The target is the GST N-terminal domain of the Escherichia coli disulfide-bond oxidoreductase YfcG: MIDLYFAPTPNGHKITLFLEEAELDYRLIKVDLGKGGQFRPEFLRISPNNKIPAIVDHSPADGGEPLSLFESGAILLYLAEKTGLFL

The starting design is a 94-residue minibinder: MSIVEVIERMVIKVKRGEATRRSAEDFFRELREQIRREESDPRRRRHLLHIVKAARRYYEAGTSMADALRAIRFLMKEAGVNPREAERLMRYLN

Backbone model:
């Protein structure tokens, strides 16, 4: 299960489409930028730079603890390595 | 009715402030149905259906219908599936 913290931005759209194409289970969590959702403590623990998109992967490939990751390029590389797709 | 006409009808509704939850649900259903009918290439059809599903997920997660339509426009343009339609949609969303 992957949690995707999003707002409807071009970089976020690429991640959502990747998740759909890879047929990964994911949950969308909207970050309300207009109400300062990006500054909430719960989100800052995932994305310290207060930026979307960000993910939490509850089932990382190495079987370890949930992994949080931010920056759209880093997220795409992580997902590609996890699935073996689009490399 | 074509994929483009289904999209244009919803764009017009959004611009007029006439979009409702029911009309959005009908839109996503109609768009999927029309893609299945019109797009004969299985790879392009699968790709288009994933784009629509991503936009529907955004709408269900509380994104505006206008932003869901912009996501469809962006993703269709990135995929190169409907360049003329992408240009047409630009006039209505900006």

The site spans a target helix bearing His13, Lys14, Thr16, Leu17, Glu20 and Glu21, strands bearing Phe6, Tyr26, Leu28 and Lys30, and adjoining loops. Every structure and binding outcome here is computed, not measured. Each step makes replacements in the baseline, the best binder so far, which at first has no reliable pose on the target.

T63A trims a binder loop threonine with no established contacts. What is your best estimate: does it strengthen, weaken or preserve predicted binding?

Result: Preserves it, by this estimate, at the same poor level. The binder remains unplaced.

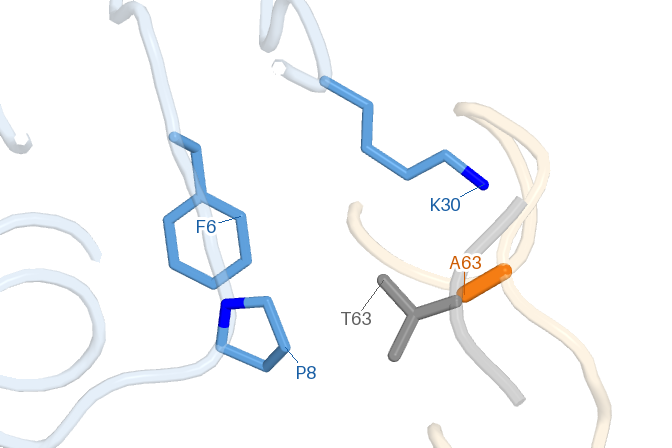
T63A is shown with the old side chain gray, the new one orange, and target Phe6, Pro8 and Lys30 blue. Throughout, dashed lines are the polar contacts of just the one model drawn; the discussion ignores those that don't recur across predictions.

M1E+H50Y+Y58M changes the binder's first residue and two in helix 3, none with known partners. Is predicted binding preserved in this variant?

Result: Yes, but it is just as poor, with no dependable pose to interpret.

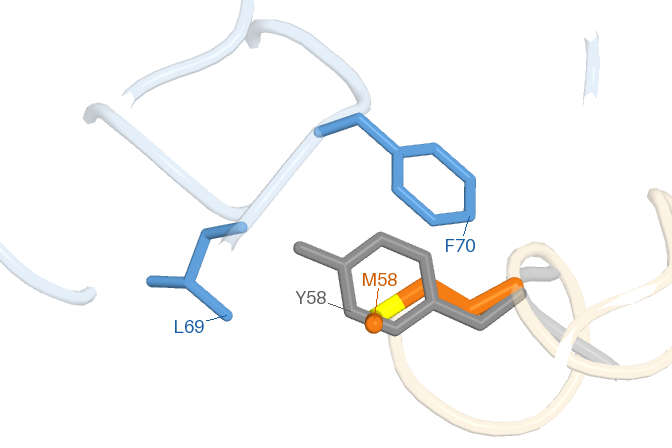
Y58M appears near target Leu69 and Phe70, with the old binder laid onto the new pose.

Does H50Y+F74L+E78Q, at binder positions in helices 3 and 4 that also lack assigned contacts, strengthen predicted binding?

Result: No, it stays about the same, and placement is still uncertain.

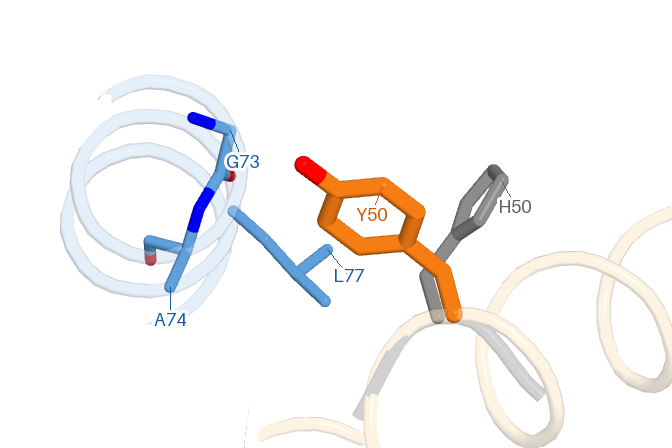
H50Y appears near target Gly73, Ala74 and Leu77, with the old binder overlaid on the new pose.

R46Y trades a positive charge in binder helix 3 for an aromatic ring. Would you expect stronger, weaker or preserved binding?

Result: Preserved, by this estimate, and still without a credible interface.

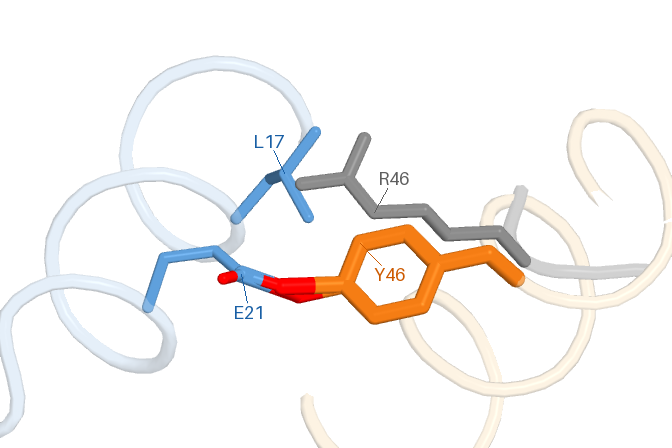
R46Y appears near target Leu17 and Glu21, with the old binder superimposed on the new pose.

H50R+A54K+R57W puts larger side chains along helix 3 of the unplaced binder. Is modelled binding preserved?

Result: Yes, in that it remains equally poor. No convincing pose emerges.

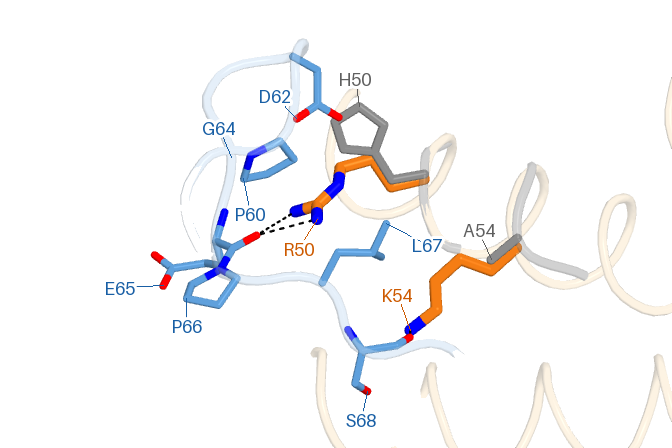
H50R+A54K appears near target Asp62, Glu65 and Leu67, with the old binder laid onto the new pose.

Does H50Y alone, swapping histidine for a larger ring in helix 3, strengthen predicted binding?

Result: No, it stays as poor as before. The starting design is still the baseline.

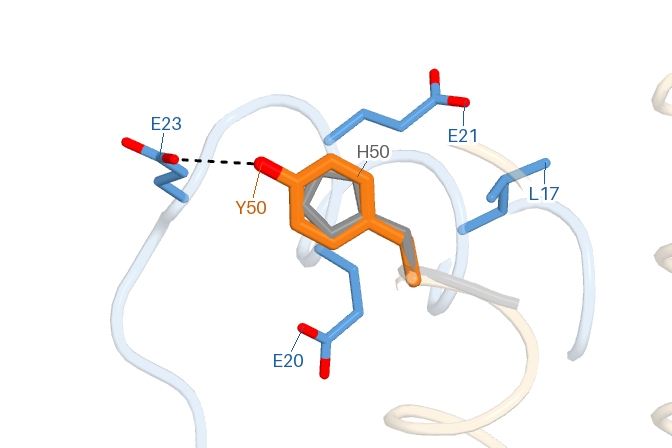
H50Y is shown with target Leu17, Glu20, Glu21 and Glu23.

Y58E+M65I+L75F puts an acid in binder helix 3 and exchanges two hydrophobic residues in helix 4, all without established partners. Would you estimate that it strengthens, weakens or preserves binding?

Result: Strengthens it greatly, by this estimate, and this becomes the baseline. Binder Glu58 lies against target Phe6, His13 and Thr16, hydrogen bonding to the latter two. Binder Phe75 meets target His13, Lys14 and Leu17, while binder Ile65 makes no lasting contact. The carboxylate plausibly anchors the pose by accepting hydrogen bonds, though this step cannot separate the three replacements.

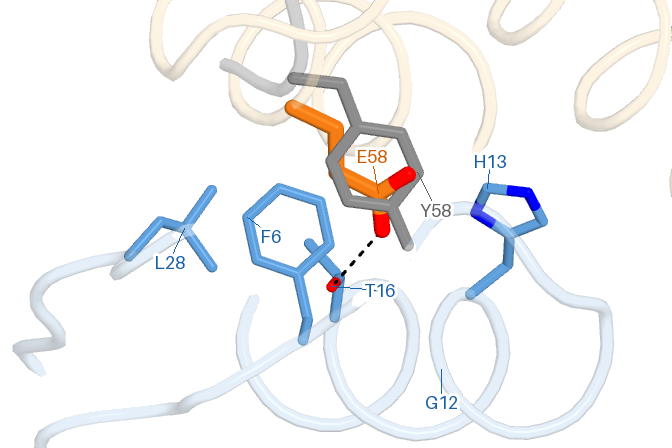
Y58E is shown with target Phe6, His13, Thr16 and Leu28.

F75L restores leucine where the binder's ring touches target His13, Lys14 and Leu17. Is predicted binding preserved?

Result: Preserved and improved, so leucine is carried forward. Binder Leu75 keeps target His13 and Leu17, and binder Phe74 now reaches His13, although contacts with target Glu20 and Glu21 are lost elsewhere. The smaller side chain may let its neighbour settle differently. The earlier gain evidently does not require L75F.

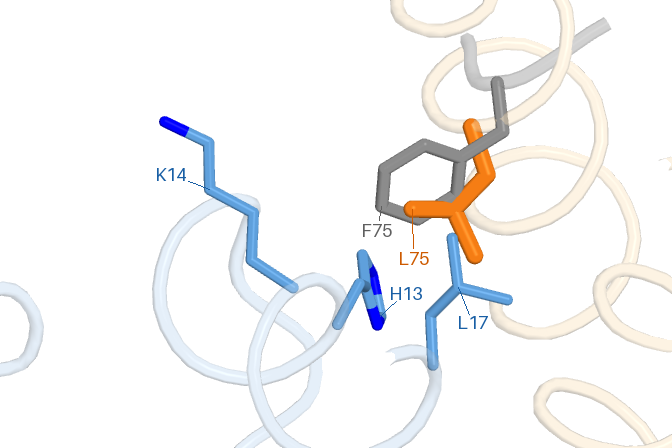
F75L is shown with target His13, Lys14 and Leu17.

Binder His50 now rests against target Glu21. Does H50Y strengthen predicted binding on this baseline?

Result: No, it gets much weaker, and histidine stays. Tyr50 touches target Glu20 and Glu21 and hydrogen bonds to Glu23, but binder Arg57 loses a hydrogen bond to target Tyr26, and binder Phe74 leaves target His13. The larger ring may shift the binder, disturbing more than it adds.

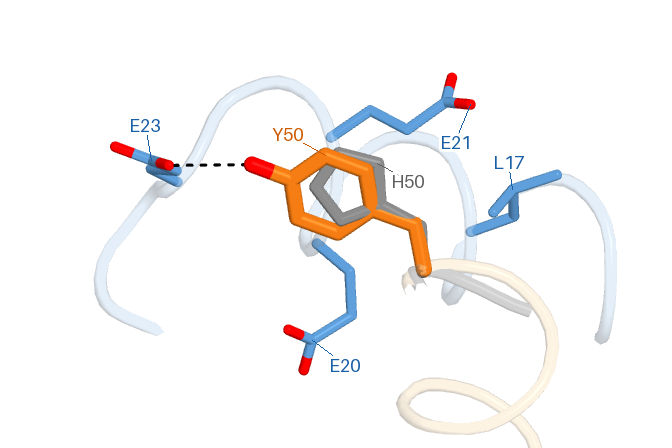
H50Y is shown beside target Leu17, Glu20, Glu21 and Glu23.

E58T shortens the binder glutamate that hydrogen bonds to target His13 and Thr16 and touches Phe6 and Leu28. Do you expect binding to strengthen, weaken or hold?

Result: It weakens, by this estimate, so glutamate stays. Thr58 touches only target Phe6, and new salt bridges from binder Arg46 to target Glu21 and Glu23 do not compensate. Threonine is probably too short to reach glutamate's hydrogen-bond partners.

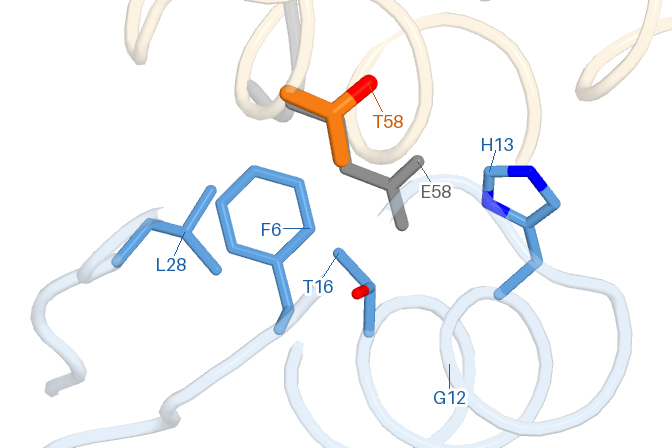
E58T is shown with target Phe6, His13, Thr16 and Leu28.

Binder Arg57, in helix 3, forms a salt bridge with target Glu20 and lies against Tyr26, hydrogen bonding to its backbone and side chain. Is predicted binding preserved in the R57V variant?

Result: No, it is sharply reduced, and the baseline stands. Val57 touches target Tyr26 and Leu28 but cannot supply arginine's charge or hydrogen-bond donors, which likely explains the loss.

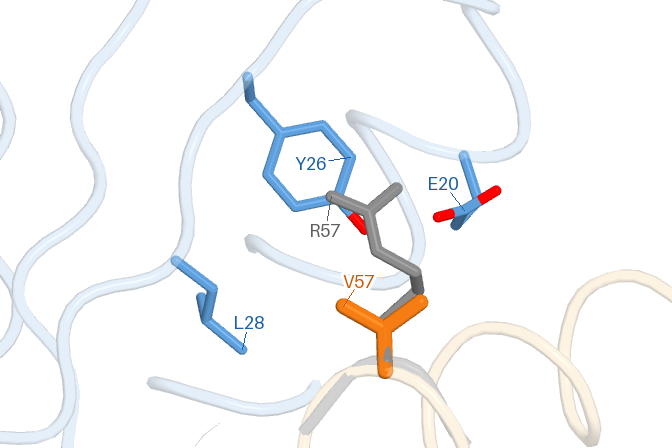
R57V is shown with target Glu20, Tyr26 and Leu28.

Binder Arg73, in helix 4, has no persistent contact with the target. Does R73L strengthen predicted binding?

Result: Yes, it does, and the replacement joins the baseline. Leu73 also stays off the interface. Binder His47 and His50 gain hydrogen bonds to target Glu21, His50 also meets target Glu20, and binder Phe74 loses target His13. Leucine might steady the binder's helices, but no direct contact explains the gain.

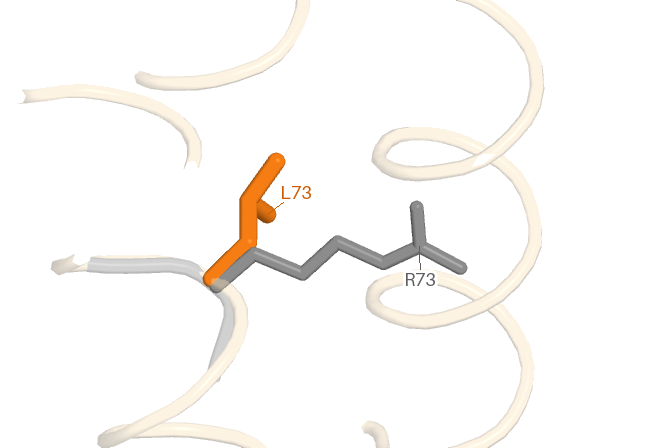
R73L is shown with no target residue close enough to draw.

T63V swaps hydroxyl for methyl where the binder's loop touches target Phe6, Pro8 and Lys30. What is your estimate: stronger, weaker or preserved binding?

Result: Preserved, by this estimate, and the baseline keeps threonine. Val63 retains target Phe6 and Pro8, while target Lys30 instead hydrogen bonds to the backbone of binder Gly62. Shape seems to matter more here than the hydroxyl.

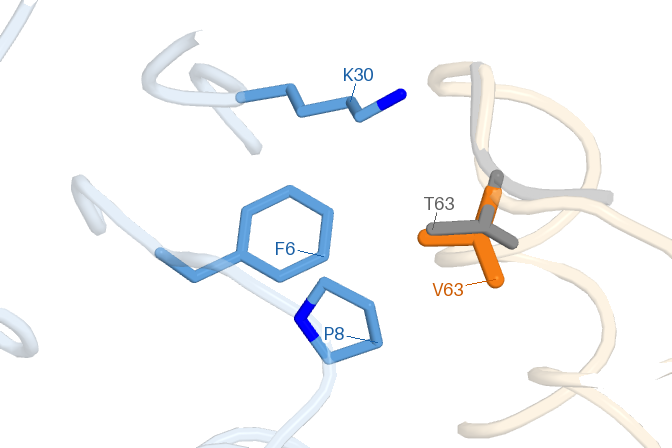
T63V is shown with target Phe6, Pro8 and Lys30.

K53L+R57L+E58L removes three charges from binder helix 3. Lys53 touches target Glu20, Arg57 holds target Glu20 and Tyr26, and Glu58 bonds to target His13 and Thr16. Is predicted binding preserved?

Result: No, it is greatly reduced, and the variant is dropped. No reliable pose remains. Leucines cannot reproduce the polar network, a likely cause, though each replacement's share is unknown.

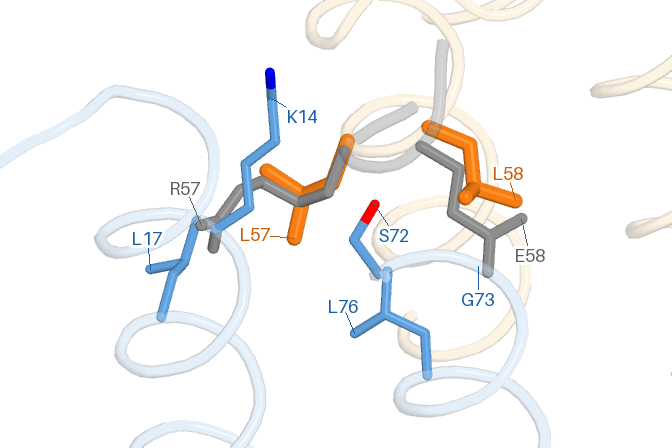
R57L+E58L appears near target Lys14, Leu17 and Leu76, with the old binder overlaid on the new pose.

Binder His47 bonds to target Glu21, binder Glu58 to target His13 and Thr16, and binder Asp67, in helix 4, touches target Pro8. Does H47D+E58W+D67Y strengthen predicted binding?

Result: No, it gets far weaker, the pose becomes uncertain, and the baseline stands. Aspartate may repel target Glu21, and tryptophan may crowd the space glutamate fills, but neither effect is isolated.

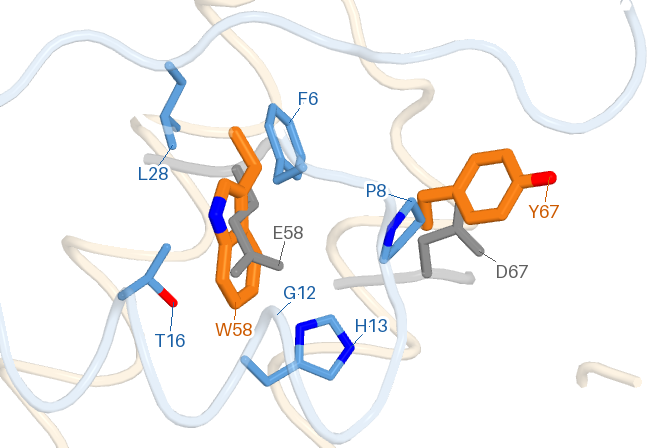
E58W+D67Y is shown with target Phe6, Pro8, His13 and Thr16.

M10E+L75F+N82G alters binder Leu75, which touches target His13 and Leu17, plus a helix 1 methionine and a loop asparagine without steady target contacts. Would you predict stronger, weaker or preserved binding?

Result: Preserved, by this estimate, leaving the baseline unchanged. Binder Phe75 adds target Lys14, while binder Phe74 loses target Pro10. The ring appears to trade one contact for another, though the accompanying replacements could mask a cost.

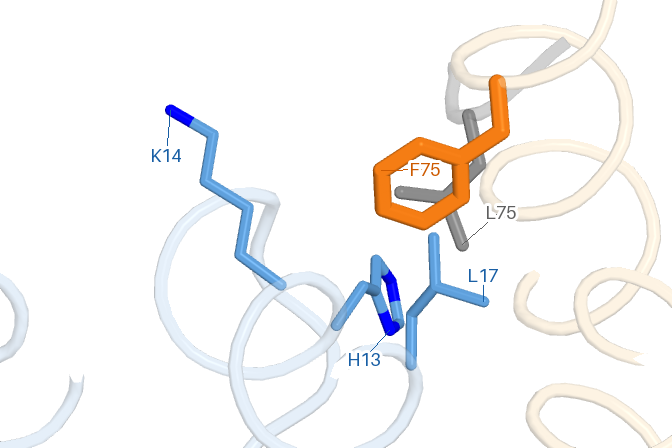
L75F is shown with target His13, Lys14 and Leu17.

The best design overall is Y58E+M65I+R73L, with a confidently modelled interface and far better predicted binding than the start: MSIVEVIERMVIKVKRGEATRRSAEDFFRELREQIRREESDPRRRRHLLHIVKAARREYEAGTSIADALRAILFLMKEAGVNPREAERLMRYLN

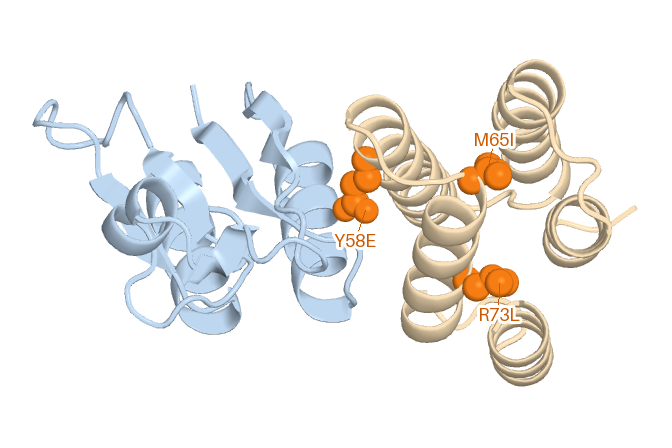
The whole final complex shows the target pale blue, the binder pale orange, and the Y58E+M65I+R73L side chains as orange spheres.

What, then, does this target want? The predictions favor long, charged side chains at two positions in binder helix 3: glutamate at 58 to reach target His13 and Thr16, and arginine at 57 to join target Glu20 and Tyr26. Binder Arg46, His47, His50 and Lys53 offer basic or hydrogen-bonding groups to the target's acidic Glu20, Glu21 and Glu23.

Around these, the models favor modest hydrophobic groups: binder Ile51, Ala54 and Leu75 against target Leu17, and binder Ala61 against target Phe6 and Leu28. Binder Phe74 covers target Pro10 and Lys14. Threonine or valine serves at binder position 63, leucine beats phenylalanine in the direct comparison at 75, and leucine helps indirectly at 73. The predictions disfavor shortening Glu58, putting tyrosine at 50, and trading helix 3's polar network for hydrophobic side chains.